# Mutating a minibinder against a DUF6968 protein

The target is a DUF6968 domain-containing protein from Acetobacteraceae, and the sequence used here may be a single domain of it. The binder is a 68-residue miniprotein.

Target sequence: MIATRVYEVDGRPELRVAIEQPIMEENGNWFCGYEIQGPKTSIKGSFGGADALQALILAIYAIRLKLELSDEYLEGRLSLDGAKDHLDLPDPALHPHHPANVEHFRRHAPEA

Starting binder: EPVSPREALELAREFLEENPGAPVLVERDEDGNVYLYLVDEDGRFSMIPVDLDAEDAELTLSAIIRLR

Here is the predicted structure of the unmutated complex.
Amino acid sequence: MIATRVYEVDGRPELRVAIEQPIMEENGNWFCGYEIQGPKTSIKGSFGGADALQALILAIYAIRLKLELSDEYLEGRLSLDGAKDHLDLPDPALHPHHPANVEHFRRHAPEA
Amino acid sequence: EPVSPREALELAREFLEENPGAPVLVERDEDGNVYLYLVDEDGRFSMIPVDLDAEDAELTLSAIIRLR
Repeated sequence: MIATRVYEVDGRPELRVAIEQPIMEENGNWFCGYEIQGPKTSIKGSFGGADALQALILAIYAIRLKLELSDEYLEGRLSLDGAKDHLDLPDPALHPHHPANVEHFRRHAPEA
Repeated sequence: EPVSPREALELAREFLEENPGAPVLVERDEDGNVYLYLVDEDGRFSMIPVDLDAEDAELTLSAIIRLR
């Protein structure tokens, strides 16, 4: 694995997230493995990408999504460094290339 | 409930026409099951199981992965 993080559940360090090195399969597809292990959550999987970077980025988005759907989060018991409901991960719904975000940046760009 | 790989590809294409630049997420779980995740601009998402028993499944999944 190449990255890990531990979230608190009710103030105790009990939910672990891990990301594995992206691996290319023989067909040219890359898969980035991940896992989430907590008192109520046990998920392992991998996300596909056309290259290693895409697979990694998509796995990070997916971890954010999966944490937001976890029982620990929905029950309001998840925190990071004592900050309640703070996941500190990029949100796939706020992707920079999303149409709403692109239009906003074009309207407010200083050189446009 | 699972869709064919071709149906998954068409759903992902339609999603990208309505949401250019949005991520298209393809997950393979621990048991080898495949899911398509489509996350809209409002933060709503669809998790769509994909049936891998189709003859063209591997090629079609590669096409989905390469959509942008």

The site includes a target strand running from Lys44 to Gly49, neighbouring strands bearing Phe31 and Tyr34, a helix presenting Leu58, Tyr61, Leu65 and Lys66, and a loop around His95. The starting binder pairs its first strand with target Ser46 and Gly48 and rests its second helix near target Asn29. Every structure and binding outcome here comes from computation, with no experiment behind it.

## Candidate 1: V26W

With V26W in the binder's first strand, the modelled interface deteriorates. The backbone hydrogen bond to target Gly48 survives, but the second helix adjusts: binder Ile65 trades target Phe31 for Ala50, and binder Arg66 loses its bond to the target's Gly28 backbone. The bulky indole may disturb how that helix sits.

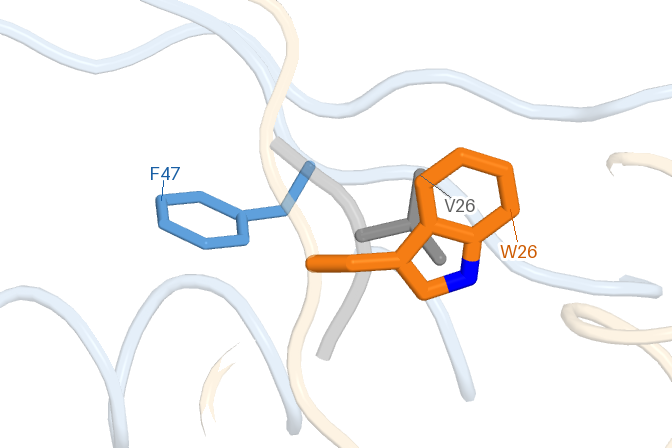
V26W near target Phe47, with the old side chain in gray, the new one in orange and target residues in blue. Here and below, any dashes link polar atoms that lie close in one sampled model; a bond that most other predictions lack is treated as absent in the text.

## Candidate 2: V39F and R66T

Combining V39F in the second strand with R66T in the second helix is expected to hurt. Binder Val39 lies against target Pro92 and Ala93, whereas phenylalanine keeps only Pro92. Threonine touches target Ala50 but gives up arginine's hydrogen bonds to Gly28 and Asn29, probably for lack of reach. Either mutation could be responsible.

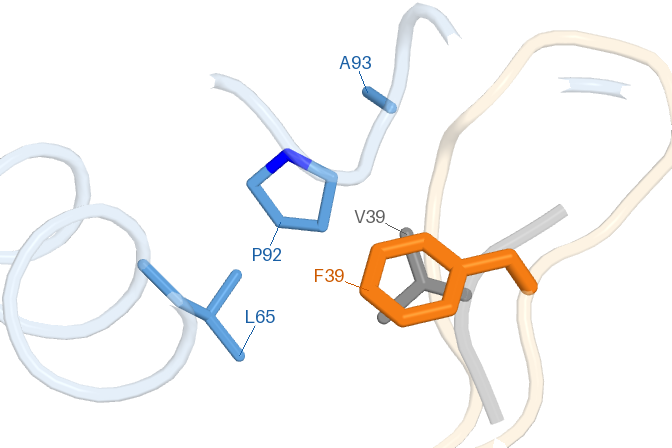
V39F beside target Leu65, Pro92 and Ala93.

## Candidate 3: V26A

V26A comes out far behind in the prediction. The backbone bond to target Gly48 again persists and binder Ile65 again leaves target Phe31, while binder Tyr37 gains contact with target Lys66. Those small changes hardly explain so large a drop. Since tryptophan also falls short, I suspect valine's moderate size and preference for strands both matter.

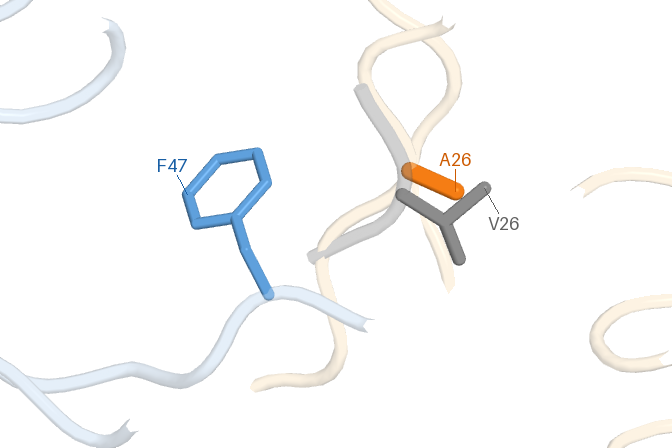
V26A near target Phe47, with the old binder laid onto the new pose.

## Candidate 4: E27W and R28M

The first-strand mutations E27W and R28M give what is expected to be a much weaker binder. In the running best, Glu27 hydrogen-bonds to target Tyr34, touches Phe47 and forms a salt bridge with Lys66. Binder Arg28 bridges to target Glu25, leans on Phe31 and pairs its backbone with Ser46. Neutral replacements can make neither salt bridge, and the binder can no longer be placed reliably.

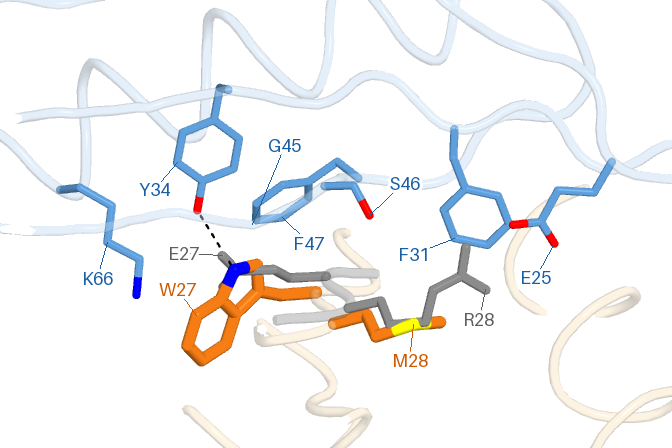
E27W and R28M among target Glu25, Phe31, Tyr34, Ser46, Phe47 and Lys66.

## Candidate 5: I65P

The modelled interface deteriorates sharply when I65P enters the second helix. Binder Ile65 covers target Asn29, Phe31, Gly48 and Gly49, where the glycines leave room for a large side chain. With proline, no trustworthy binding arrangement emerges. It offers less surface and lacks the amide hydrogen a helix uses, so both packing and helix shape may suffer.

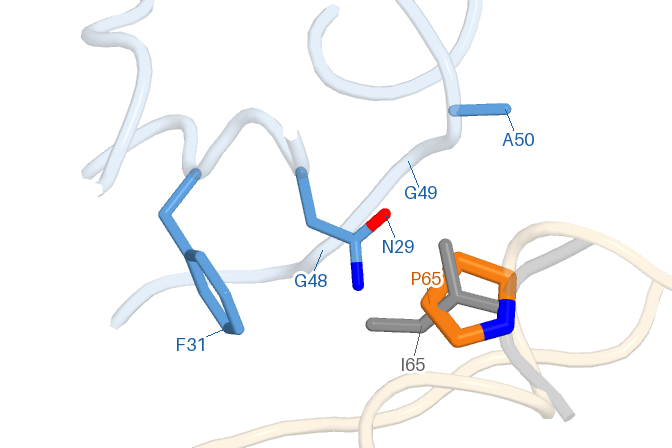
I65P facing target Asn29, Phe31, Gly48 and Gly49.

## Candidate 6: G21S and Y37R

G21S in a loop, paired with Y37R in the second strand, comes out behind in the prediction. Serine loses the backbone hydrogen bond that binder Gly21 makes to target His95. Binder Tyr37 touches target Phe47 and hydrogen-bonds to Lys66, whereas arginine brings a positive charge close to that lysine. Repulsion is plausible, though the loop mutation may contribute too.

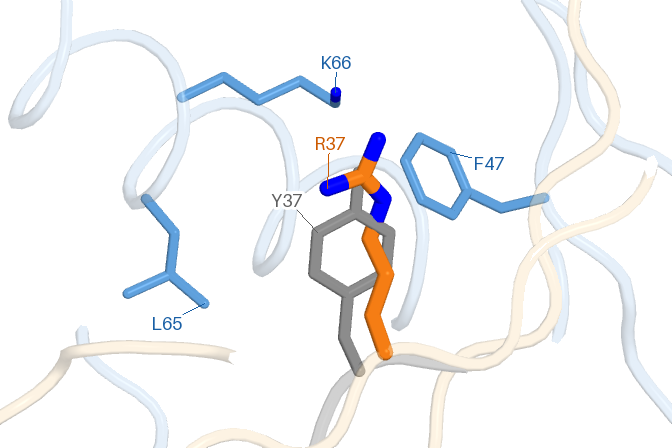
Y37R beside target Phe47, Leu65 and Lys66.

## Candidate 7: Y37D and D42Y

With Y37D and the loop mutation D42Y, the modelled interface improves. The contacts do not show why: aspartate only grazes target Phe47 and loses tyrosine's bond to Lys66, and neither residue at binder position 42 engages the target consistently here. A negative charge may suit the surroundings of target Lys66, but neither mutation is tested alone. Both are carried into the new running best.

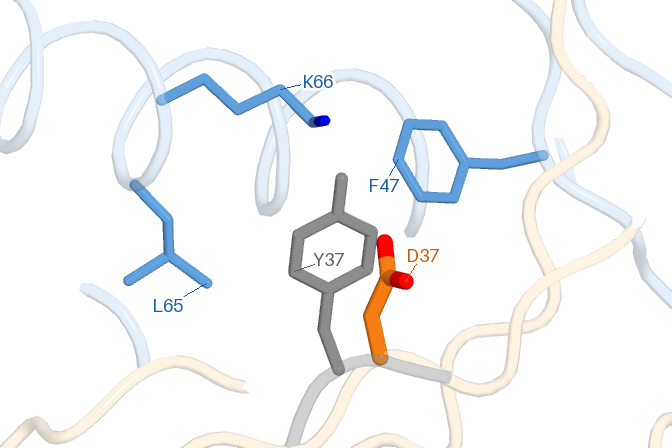
Y37D beside target Phe47, Leu65 and Lys66.

## Candidate 8: E27K

E27K is expected to hurt badly. It reverses the charge on the binder residue that bonds to target Tyr34 and Lys66, and the prediction no longer settles on a dependable complex. Lysine would face another lysine and cannot accept tyrosine's hydrogen bond. As a lone mutation, this is good evidence that Glu27 anchors the modelled interface.

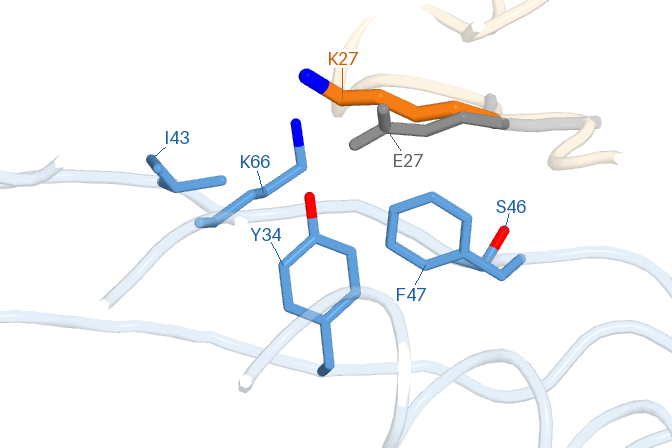
E27K among target Tyr34, Ser46, Phe47 and Lys66.

## Candidate 9: E41A and I65M

The candidate carrying E41A in a loop and I65M in the second helix is expected to be a weaker binder. Alanine loses the backbone hydrogen bond from binder Glu41 to target His98. Methionine covers the same patch as isoleucine and adds a backbone bond to target Gln54, but binder Arg66 exchanges its bond to target Asn29 for contact with Ala50. The cost cannot be assigned to one mutation.

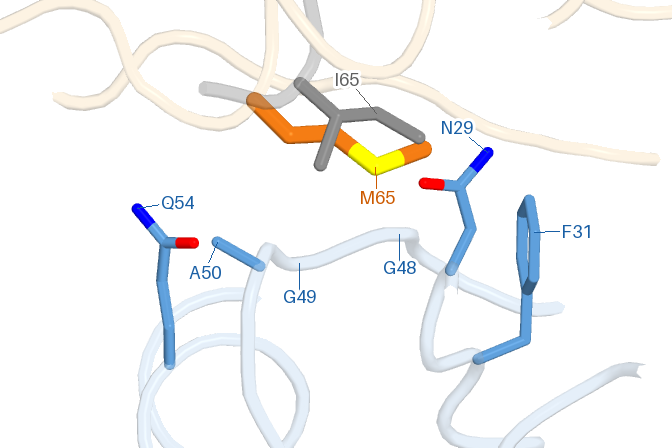
I65M among target Asn29, Phe31, Gly48, Gly49 and Gln54.

## Candidate 10: P23I and D53S

P23I in the first strand and D53S in a loop together come out ahead in the prediction. Binder Ile23 keeps proline's contact with target Tyr61 and also reaches Pro92, while position 53 has no lasting contact either way. Binder Val26 now meets target Phe31, and binder Ile65 meets Ala50. Fuller hydrophobic packing is a reasonable explanation, although the serine may help indirectly. Both mutations join the running best.

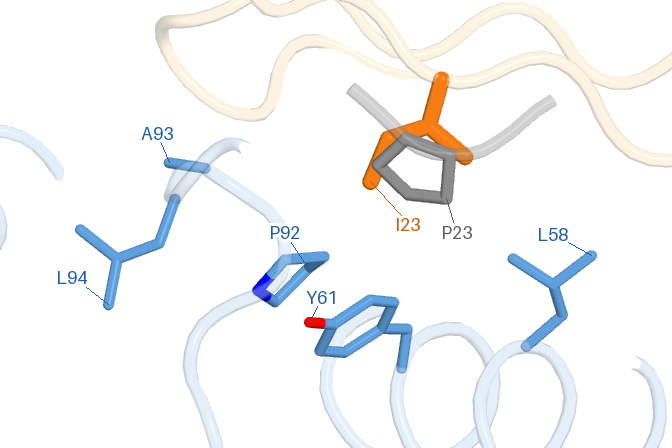
P23I beside target Leu58, Tyr61 and Pro92.

## Candidate 11: L25I

The conservative first-strand mutation L25I is expected to help. Both side chains sit against target Phe47 and Leu58, and the only new contact is remote, a bond from binder Arg66 to the target's Gly28 backbone. Isoleucine's branching near the backbone favors strands and may seat this one better. The running best now includes Ile25.

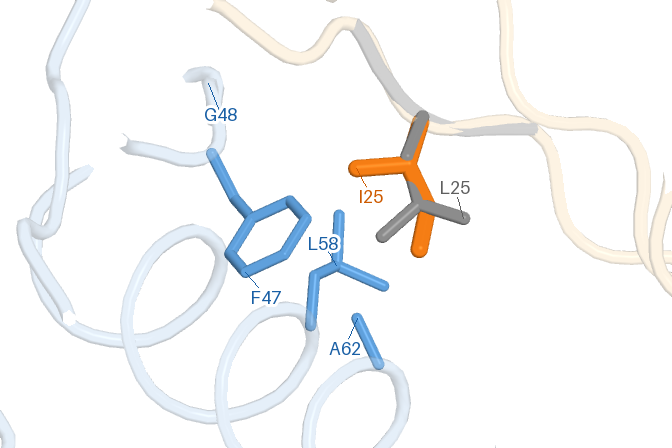
L25I beside target Phe47, Gly48 and Leu58, with the old binder laid onto the new pose.

## Candidate 12: E41Q

On introducing E41Q, the modelled interface deteriorates. In the current running best, Glu41 nestles against target Leu94 and His95 and bonds to their backbones through its own. Glutamine merely brushes target Ala93, while binder Tyr42 loses target His95 and binder Phe45 loses target Leu65. Glutamine is nearly the same size, so the charge may help position this loop.

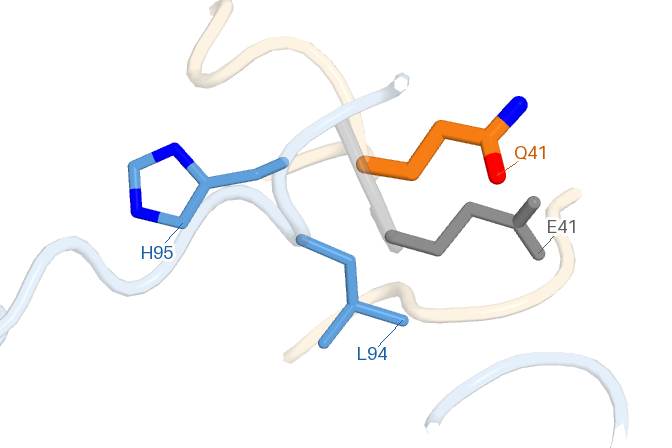
E41Q next to target Leu94 and His95.

## Candidate 13: S62Y

S62Y, in the second helix, comes out behind in the prediction. Binder Ser62 hydrogen-bonds to target Asn29, but tyrosine makes only glancing contact with Asn27 and Asn29. Binder Ile23 also loses target Pro92, although binder Arg66 gains Ala50. The ring probably carries the hydroxyl too far out to replace serine's bond.

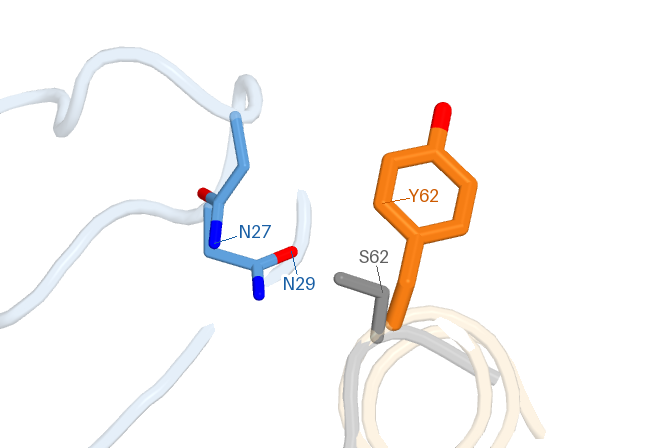
S62Y next to target Asn27 and Asn29.

## Candidate 14: E41Q and F45N

Pairing E41Q with F45N in the third strand yields what is expected to be a far weaker binder. Glutamine again loses target Leu94 and His95. Binder Phe45 sits among target Leu65, Lys66, Leu69 and Phe105, whereas asparagine scarcely reaches Leu69. The binder shifts, and new contacts, including a salt bridge from its Arg68 to target Asp51, do not compensate. E41Q alone costs less, suggesting that this largely hydrophobic pocket needs more than a small polar residue.

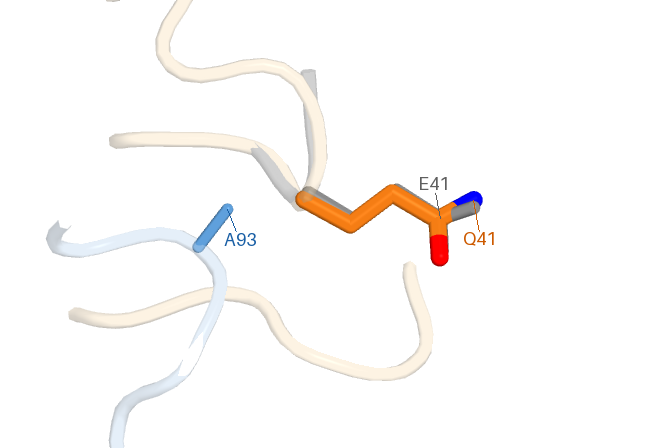
E41Q near target Ala93, with the old binder laid onto the new pose.

## Candidate 15: E27P and S46L

Together, E27P and the third-strand mutation S46L are expected to hurt severely, leaving the binder's placement uncertain. Proline removes the carboxylate that engages target Tyr34 and Lys66 and may distort the strand. Leucine cannot reproduce the hydrogen bond from binder Ser46 to target His104. Losing Glu27 might be enough, so this says little about position 46.

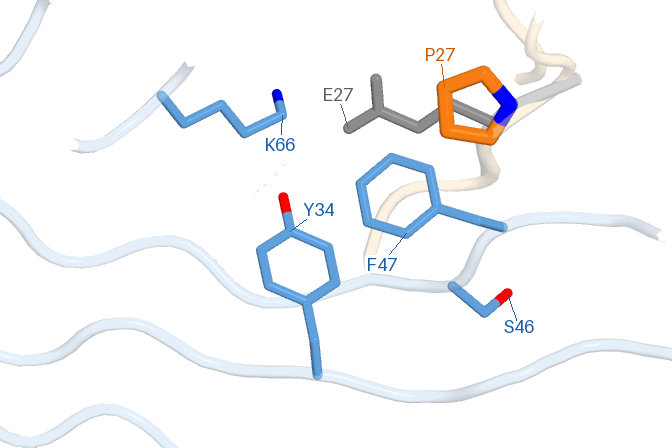
E27P among target Tyr34, Ser46, Phe47 and Lys66, with the variant laid onto the earlier design's pose.

## Candidate 16: Y42S and I65M

The modelled interface deteriorates with Y42S and I65M. Binder Tyr42 by now rests on target His95 and makes a backbone bond to Asn101. Serine only skims Ala93, and binder Glu41 loses its backbone pairing with the target loop. Methionine again bonds through its backbone to target Gln54 but lacks isoleucine's contact with Ala50. The tyrosine may brace its loop, though the two effects cannot be separated.

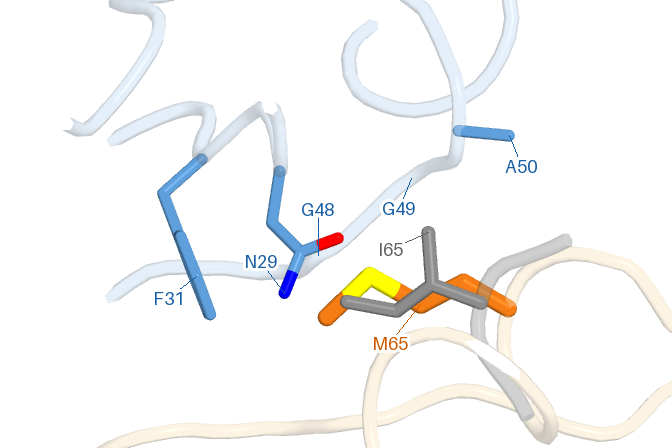
I65M among target Asn29, Phe31, Gly48, Gly49 and Ala50.

## Candidate 17: E27D and G43N

E27D with G43N, in the third strand, comes out far behind in the prediction. The shorter aspartate keeps target Phe47 and the Lys66 salt bridge but loses the bond to Tyr34. Where glycine hardly meets the target, asparagine contacts Leu65 and Pro92 and hydrogen-bonds to Asp91 and the Ala93 backbone. Yet binder Glu41 loses its backbone pairing, and binder Ile23 loses target Pro92. Shorter reach, crowding of the loop, or both may outweigh the added contacts.

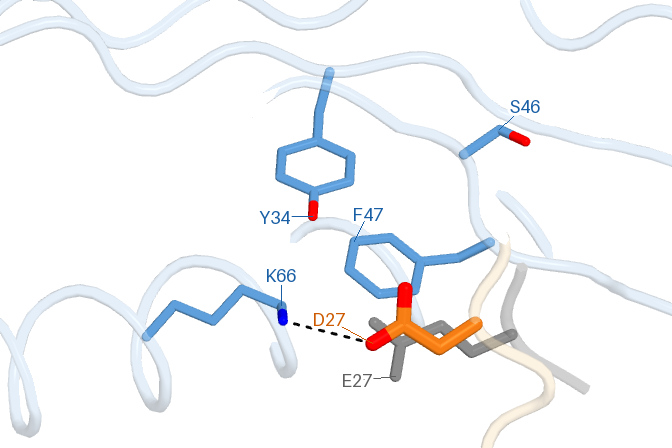
E27D among target Tyr34, Ser46, Phe47 and Lys66.

## The final design

The overall best is candidate 11, carrying P23I, L25I, Y37D, D42Y and D53S. It comes out far ahead of the starting binder in the prediction, and its interface is modelled with confidence.

Final binder: EPVSPREALELAREFLEENPGAIVIVERDEDGNVYLDLVDEYGRFSMIPVDLSAEDAELTLSAIIRLR

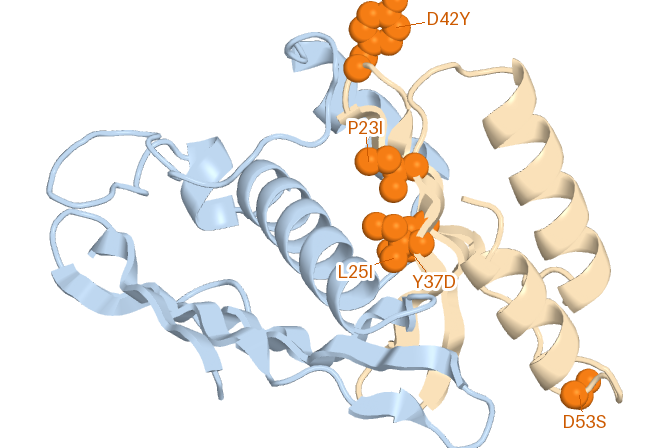
The final complex, with the target in pale blue, the binder in pale orange and side chains that differ from the start as orange spheres.

## What this target wants from a binder

The predictions favor a first strand that pairs with target Ser46 and Gly48, with isoleucine at binder positions 23 and 25 against the Tyr61, Leu58 and Phe47 surface, and valine at 26. Binder Glu27 appears central, reaching both target Tyr34 and Lys66, and every candidate that replaces it falls far behind. Beside it, binder Arg28 supplies a positive partner for target Glu25.

Elsewhere, they favor binder Phe45 in the pocket around target Leu65 and Leu69, and binder Glu41 and Tyr42 against the target's His95 loop. In the binder's second helix, Ile65 covers the glycine patch, while small, polar Ser62 and long Arg66 bond to target Asn29.

The predictions argue against positive charge near target Lys66, proline at binder position 65, tyrosine at 62, and a tiny or very bulky residue at 26. The support for individual choices at binder positions 23, 28, 37, 42 and 66 is less certain, because they are only mutated alongside others.